# Nanobody mutations against KhpA

The target is the bacterial RNA-binding protein KhpA: MSAPRDEFAADAAVNPAVDPADLPQGDELTIGQERVLELISYVVVNLVSHPADVTVDILHRQDRDVYQVKVNPEDLGRVIGKGGQTARALRVLLTAVSARTDQRIGLDIVE

The starting nanobody and first baseline, numbered sequentially along the chain, is: QVQLAESGGGLVQAGGSLRLSCAASGRTDSLFTMGWFRQAPGKERDFVAGILVGLGHPYYADSVKGRFTITRDNYKNTLYLQMDSLKPEDTAVYYCKGAGRPLSLSGSDGVWGQGTLVTVSS

A model of the two together, with the target as the first chain:
């Protein structure tokens, strides 16, 4: 028997493993994209109280990658920081990464 | 597709230790994060620990920090949970979960193992 979320097992069987946009389209990430994704994920999961709720998607826009971070609503303030200072620091770090990896990187933080 | 199989559960005295394993097979290169959840009798399933598969960085629920250690053997595609200083409130069915992108472990997507029972006696 699958997990107590048996609706999970049924959902897993009927829920085709995710939004098709997440799995089949360009499922190969470059090494640079994987490293940026891991960097953002590492920082964010260590800032929040609900790390299992953290999602980081890559949105491919106008020849640049926007990394969209979604967190539990209770954690939004932890990721943004007072006066936006935490999010700004993360963007500065990603700017340095962009220069080193020849990537155009955006960051979007949503709830 | 990915399949997960847990093992290592059992009965242990309070203060004791257990090591859980979760063997991953199939398209394991699609996994971005893996983790452990647990469900005690009459309770909802709770997050225990997670790991970013690529960098191997662990993260934990507050209730288990300092007592539990999550690791992954990339060579064997096996996730481990070392549980030390076990307490009766750690009694639960423990589930392994793997998720791709997006990497939320709490969502309805991803793949679950069958569960392994851990009983901690007083």

All structures and effects on binding described here are computed predictions, not laboratory measurements.

## F32V and L55Y

The F32V/L55Y variant is built from the baseline and is predicted to be the weaker binder. In the baseline, Phe32 of CDR1 rests against the target's helical Leu37 and Glu38, and Leu55 of CDR2 also meets Glu38. With one side chain shrunk and the other enlarged, the variant cannot be placed reliably. Neither mutation can be singled out, and both are dropped.

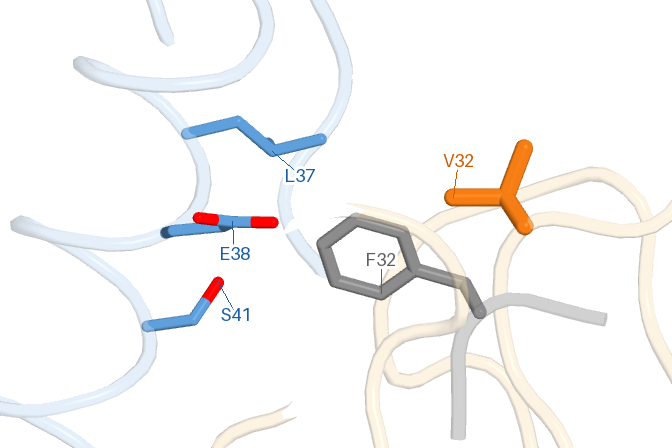
F32V near the target's Leu37, Glu38 and Ser41, with the old side chain in gray, the new one in orange and target residues in blue. The close-ups each come from a single predicted structure, whose polar contacts are dashed; the discussion ignores those that don't recur across predictions.

## L105P

Against the target, the L105P form is predicted to perform worse than the baseline. Leu105 of CDR3 lies against the target's Ala52 and shares a backbone hydrogen bond with it. Pro105 holds no lasting contact, and the nanobody moves, bringing its Pro102 against the target's Leu37. Proline lacks an amide hydrogen and restricts the backbone, which may disturb the pairing with Ala52. Leu105 stays.

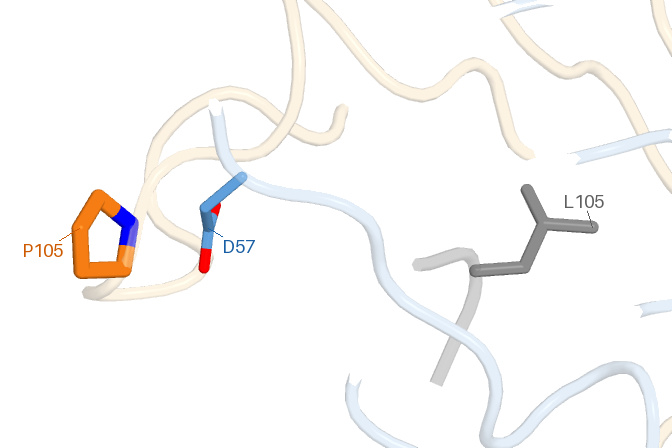
L105P with the target's Asp57, the old binder laid onto the new pose.

## Y59V

Here Y59V is examined, and predicted binding is greatly diminished by it. Tyr59 of CDR2 covers the target's Val45 and Pro51, a nonpolar patch well suited to an aromatic ring. The valine variant has no dependable bound structure. Valine is hydrophobic but probably too short to span the patch, and it is not kept.

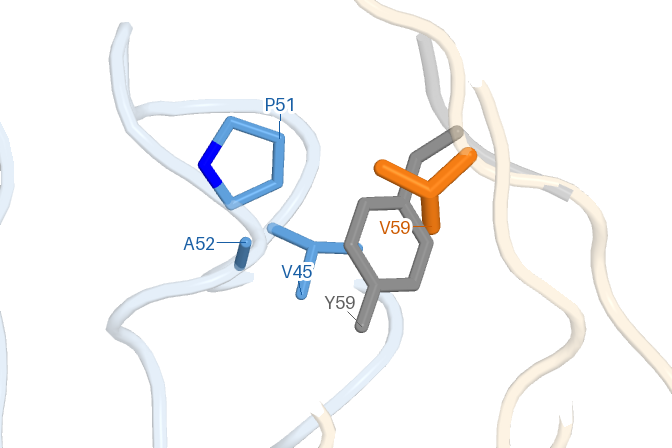
Y59V beside the target's Val45, Pro51 and Ala52.

## L105I and D109V

The predicted affinity of the L105I/D109V variant comes out far behind the baseline's. Both positions lie in CDR3, where Leu105 engages the target's Ala52 and Asp109 only grazes its Val18. The variant's placement is uncertain, so no new contacts can be read. Both replacements branch close to the backbone and could alter the loop's shape, but their effects cannot be separated. Neither is retained.

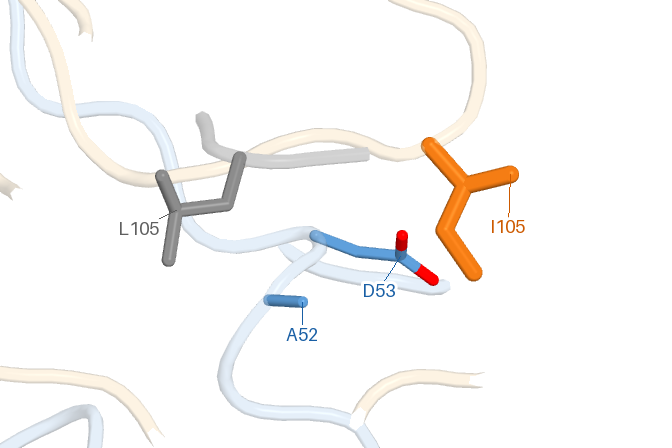
L105I near the target's Ala52 and Asp53, the variant laid onto the earlier design's pose.

## Y59R

Compared with the baseline, the Y59R variant ranks much lower for predicted binding. No trustworthy arrangement replaces the one in which Tyr59 covers the target's Val45 and Pro51. Arginine has ample reach, but its flexible, charged side chain is probably a poor substitute for a ring on this nonpolar surface. The baseline is unchanged.

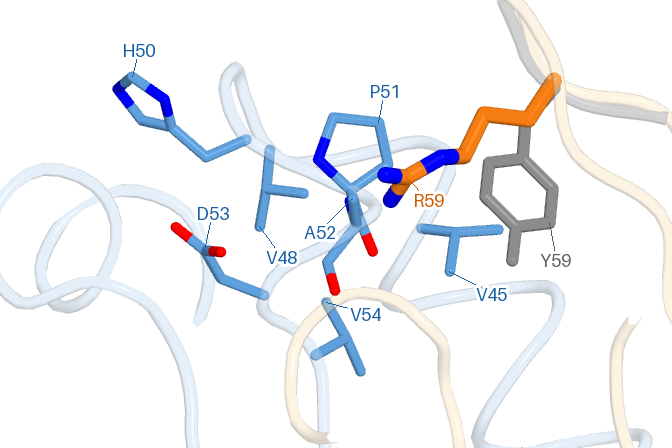
Y59R with target residues including Val45, Pro51 and Asp53, the variant laid onto the earlier design's pose.

## Y59L

Y59L is expected to bind far more loosely than the baseline. Leucine offers the target's Val45 and Pro51 a longer nonpolar side chain than valine does, yet the complex is again poorly defined. Hydrophobicity alone seems insufficient, which points to tyrosine's size or flat shape. The mutation is set aside.

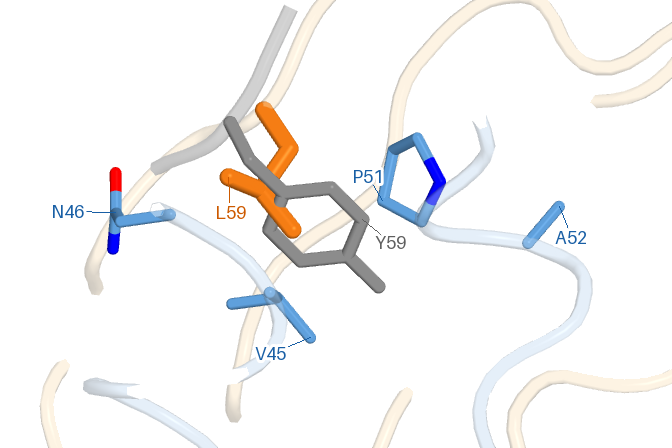
Y59L among the target's Val45, Asn46, Pro51 and Ala52.

## L105F

The L105F variant, made from the baseline, is modelled as the weaker binder. Leu105 meets the target's Ala52 through both close packing and a backbone hydrogen bond, whereas the phenylalanine variant cannot be positioned with confidence. Together with the proline result, this suggests that the site depends on leucine's particular fit rather than on any nonpolar residue. Leucine remains.

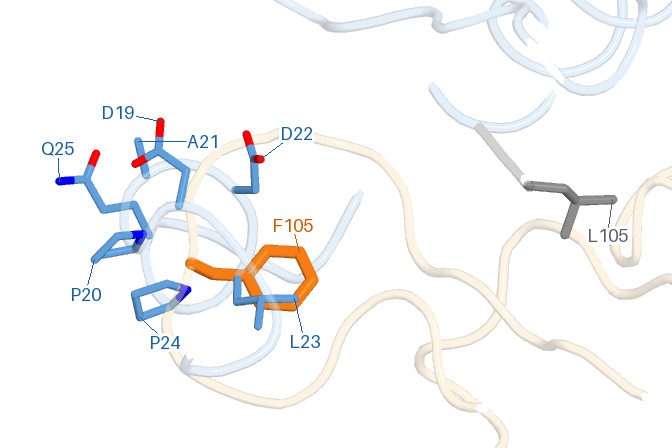
L105F with the target's Asp19 through Gln25, the variant laid onto the earlier design's pose.

## Y59H

The Y59H form is predicted to perform far worse than the baseline. Histidine keeps a flat ring where Tyr59 meets the target's Val45 and Pro51, but no reliable complex emerges. Its ring is smaller and more polar, and may cover the patch less well. Tyr59 is retained.

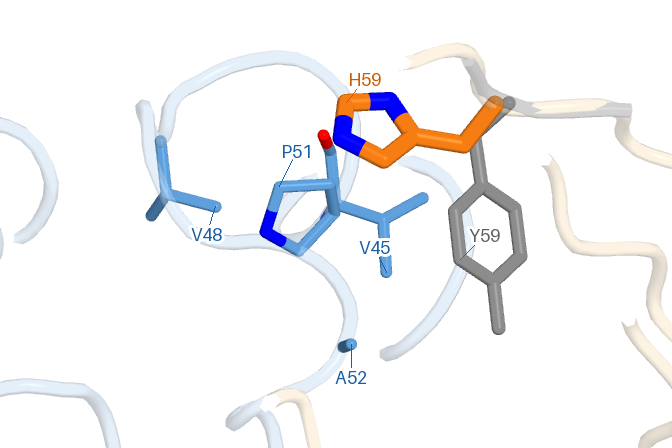
Y59H near the target's Val45, Val48, Pro51 and Ala52, the variant laid onto the earlier design's pose.

## Y59Q and S108A

With Y59Q and S108A together, computed binding is sharply diminished. Ser108 of CDR3 has no persistent target contact, while Tyr59 covers the target's Val45 and Pro51. The variant's position is unresolved. Losing the ring is the likelier cause, given the other substitutions at 59, although S108A is not tested alone. Both are discarded.

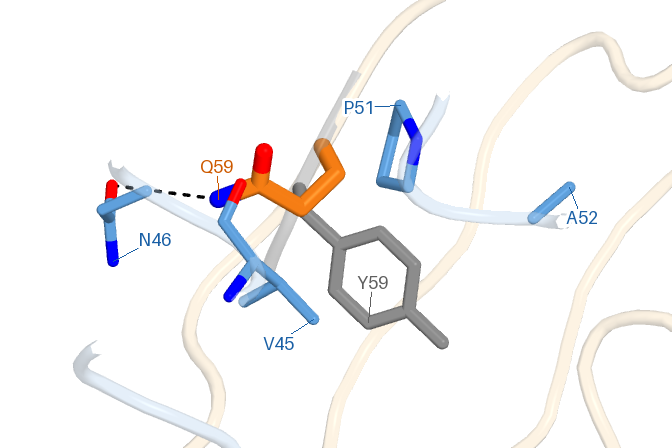
Y59Q beside the target's Val45, Asn46, Pro51 and Ala52.

## S104A and D109G

Set against the baseline, the predicted affinity of the S104A/D109G variant comes out far ahead. Ser104 of CDR3 hydrogen-bonds to the backbone of the target's Ala52 and pairs backbone to backbone with its Val54. Ala104 instead sits against the target's Asp53. Gly109 gives up Asp109's faint contact with Val18.

The nanobody repositions, and its Arg101 gains a salt bridge to the target's Asp57. Its Leu52 trades the target's Tyr42 for Val45 and its Tyr59 reaches Ala52, while its Phe32 leaves Glu38 and its framework Phe47 leaves Pro51. Smaller side chains may let CDR3 settle better, and removing a negative charge may help near an acidic surface. Neither mutation can be credited alone, and both enter the new baseline.

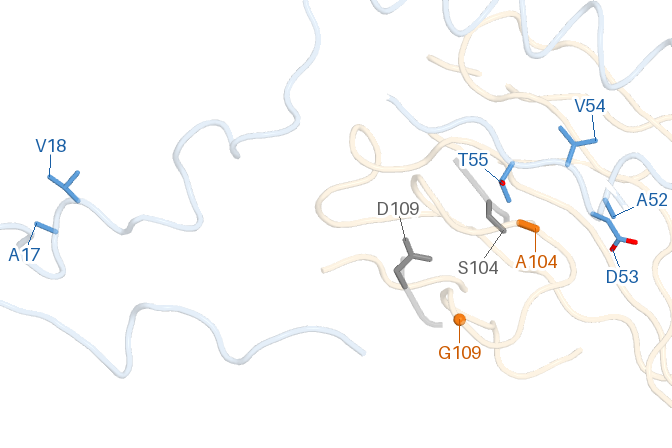
S104A and D109G with the target's Ala17, Val18 and Ala52 through Thr55.

## L52I

Measured by its predicted binding, the L52I variant ranks far below the baseline. Leu52 of CDR2 contacts Ser41 and Val45 on the target's helix, while Ile52 reaches only Ser41. The binder also moves, losing the contact of its Tyr59 with Ala52 and the salt bridge from its Arg101 to Asp57. Isoleucine's branch near the backbone may fit awkwardly and displace the wider interface. Leu52 stays.

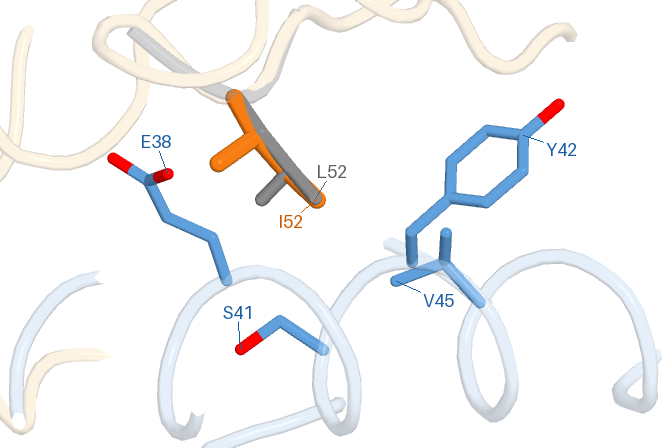
L52I near the target's Glu38, Ser41, Tyr42 and Val45, the old binder laid onto the new pose.

## P102G

P102G is expected to bind more tightly than the baseline. Pro102 of CDR3 leans on the target's Asp57, whereas Gly102 forms a backbone hydrogen bond with the neighboring strand residue Val56. Glycine supplies an amide hydrogen and freedom to bend, either of which could help the loop pair with the strand. As the binder adjusts, its Leu52 regains the target's Tyr42 and its Tyr59 exchanges Ala52 for Val45. P102G is carried forward.

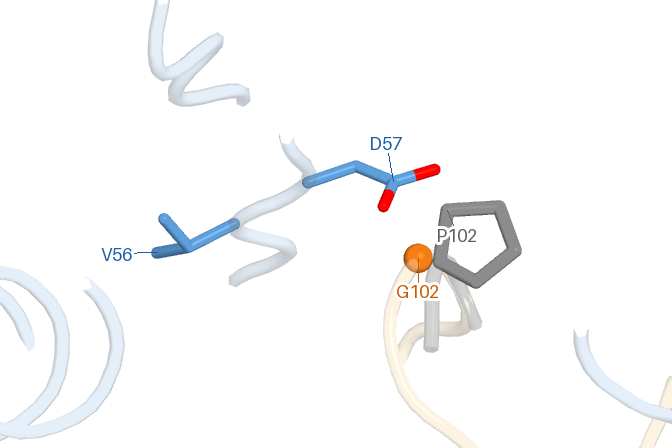
P102G beside the target's Val56 and Asp57, the old binder laid onto the new pose.

## L55Y and S106V

Built on the updated baseline, the L55Y/S106V variant is predicted to be much the weaker binder. Tyr55 keeps Leu55's contacts with the target's Glu38 and Tyr42 and adds Leu39, with some movement of the binder. In CDR3, Val106 retains the packing and backbone pairing with the target's Ala52 but loses Ser106's further hydrogen bonds to the Ala52 backbone and to Asp53. The missing hydroxyl is a plausible cause, though Tyr55 may also contribute. Neither mutation is kept.

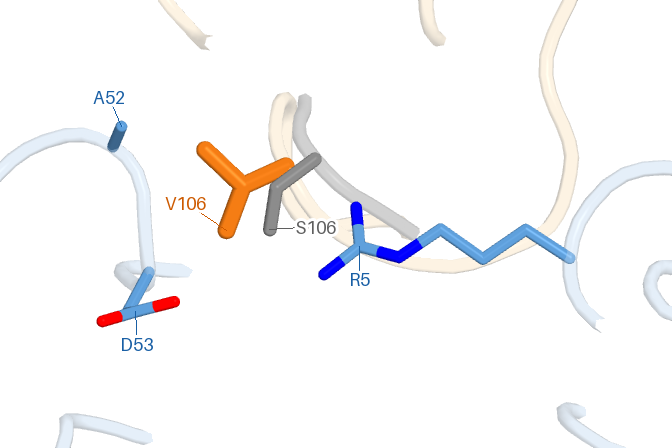
S106V with the target's Arg5, Ala52 and Asp53, the old binder laid onto the new pose.

## G100K and G109M

The G100K/G109M form performs worse than the baseline in the prediction. These CDR3 glycines only brush the target, Gly100 at Pro24 and Gly109 at Asp22, and neither longer replacement finds a stable partner. The binder's Leu52 slips off the target's Tyr42, and its Tyr59 moves from Val45 to Ala52. Lost loop flexibility could be responsible, but the contacts do not say at which position. Both glycines remain.

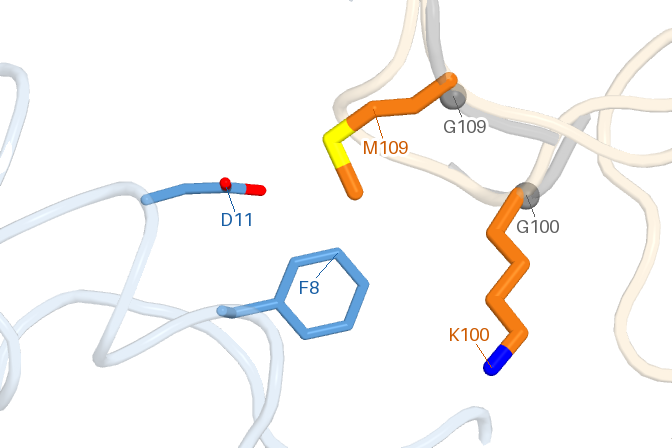
G100K and G109M with the target's Phe8 and Asp11, the old binder laid onto the new pose.

## L55I and A104T

Here L55I and A104T are combined, and modelled binding is diminished. Ile55 preserves the contacts with the target's Glu38 and Tyr42. Thr104 keeps Asp53 and adds Thr55, and in the altered pose the binder's Phe32 reaches the target's Thr55 and Val56. However, its Leu52 again leaves Tyr42 and its Tyr59 swaps Val45 for Ala52. The gains along the strand may not offset the losses on the helix. Neither mutation is isolated, and both are dropped.

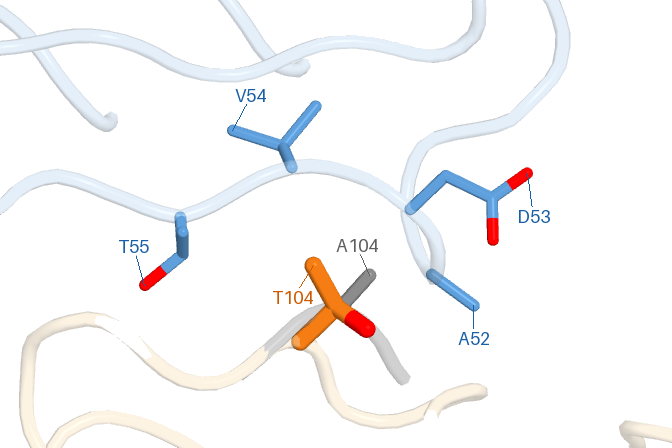
A104T beside the target's Ala52, Asp53, Val54 and Thr55.

## L52G and V111T

The predicted affinity of the L52G/V111T variant comes out about even with the baseline's. Gly52 loses Leu52's contacts with the target's Ser41, Tyr42 and Val45, while CDR3 position 111 has no regular contact before or after. The binder rearranges so that its His57, in CDR2, rests against Ser41 and hydrogen-bonds to it instead of Asn46, and its Phe32 regains Glu38. Neighbors may therefore compensate for an empty space at 52 more easily than for isoleucine's shape, although V111T clouds the comparison. The baseline stands.

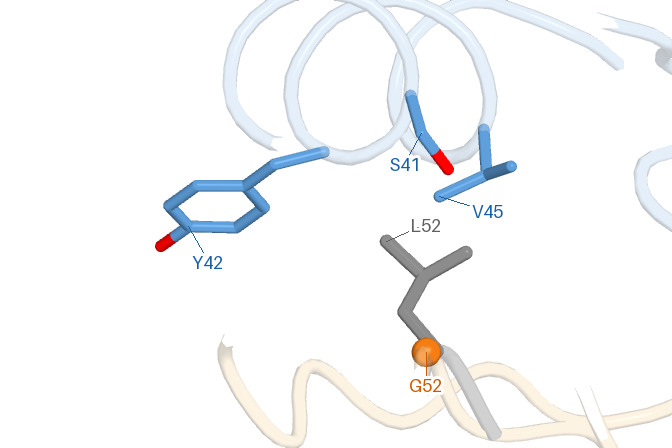
L52G near the target's Ser41, Tyr42 and Val45.

## R101W

Relative to the baseline, the R101W variant ranks higher for predicted binding. Arg101 of CDR3 lies against the target's Leu29 and Leu37 and forms a salt bridge with Asp57. Trp101 gives up the charge pairing but contacts those same residues and Ile58 as well. The binder's pose changes, returning its Phe32 to Glu38. A broad indole ring probably covers these hydrophobic side chains well enough to outweigh the salt bridge. R101W is adopted.

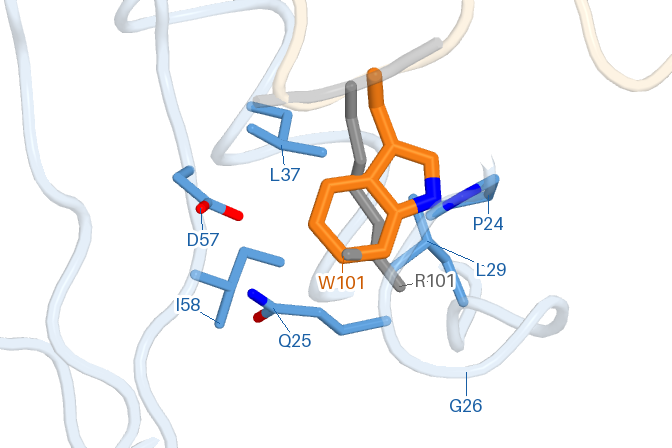
R101W among target residues including Leu29, Leu37, Asp57 and Ile58.

## The resulting design

The best design overall carries R101W, P102G, S104A and D109G, all in CDR3. It is predicted to bind far better than the starting nanobody, with a confidently modelled interface.

Its sequence is: QVQLAESGGGLVQAGGSLRLSCAASGRTDSLFTMGWFRQAPGKERDFVAGILVGLGHPYYADSVKGRFTITRDNYKNTLYLQMDSLKPEDTAVYYCKGAGWGLALSGSGGVWGQGTLVTVSS

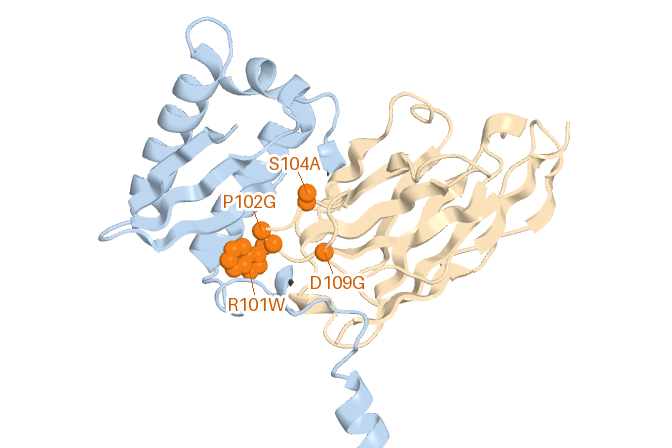
The whole final complex, with the target in pale blue, the binder in pale orange and side chains that differ from the start as orange spheres.

## What the predictions favor against KhpA

Along the target's strand and the residues just before it, the predictions favor a CDR3 that pairs with the backbone. The binder's Gly102 bonds to Val56, Ala104 to Thr55, and Leu105 and Ser106 to Ala52, with Ser106 also hydrogen-bonding to Asp53. Glycine is preferred to proline at 102, and leucine to proline or phenylalanine at 105. Small residues at 100, 104 and 109 and a hydroxyl at 106 also appear favorable, though that evidence comes from paired mutations.

The target's nonpolar patches favor large aromatic side chains: Trp101 over Leu29, Leu37 and Ile58, and Tyr59 over Val45 and Pro51. Every replacement tried at 59 brings a large predicted loss.

The binder's Phe32, Leu52, Leu55 and His57 cover the target helix from Leu37 to Asn46, while its Phe47 meets Ala52 and its Arg27 forms a salt bridge with the target's Asp27. Isoleucine is to be avoided at 52, although glycine is tolerated there alongside V111T. Added contacts alone are a poor guide, since the predictions can disfavor them when hydrogen bonds or helix packing are lost elsewhere.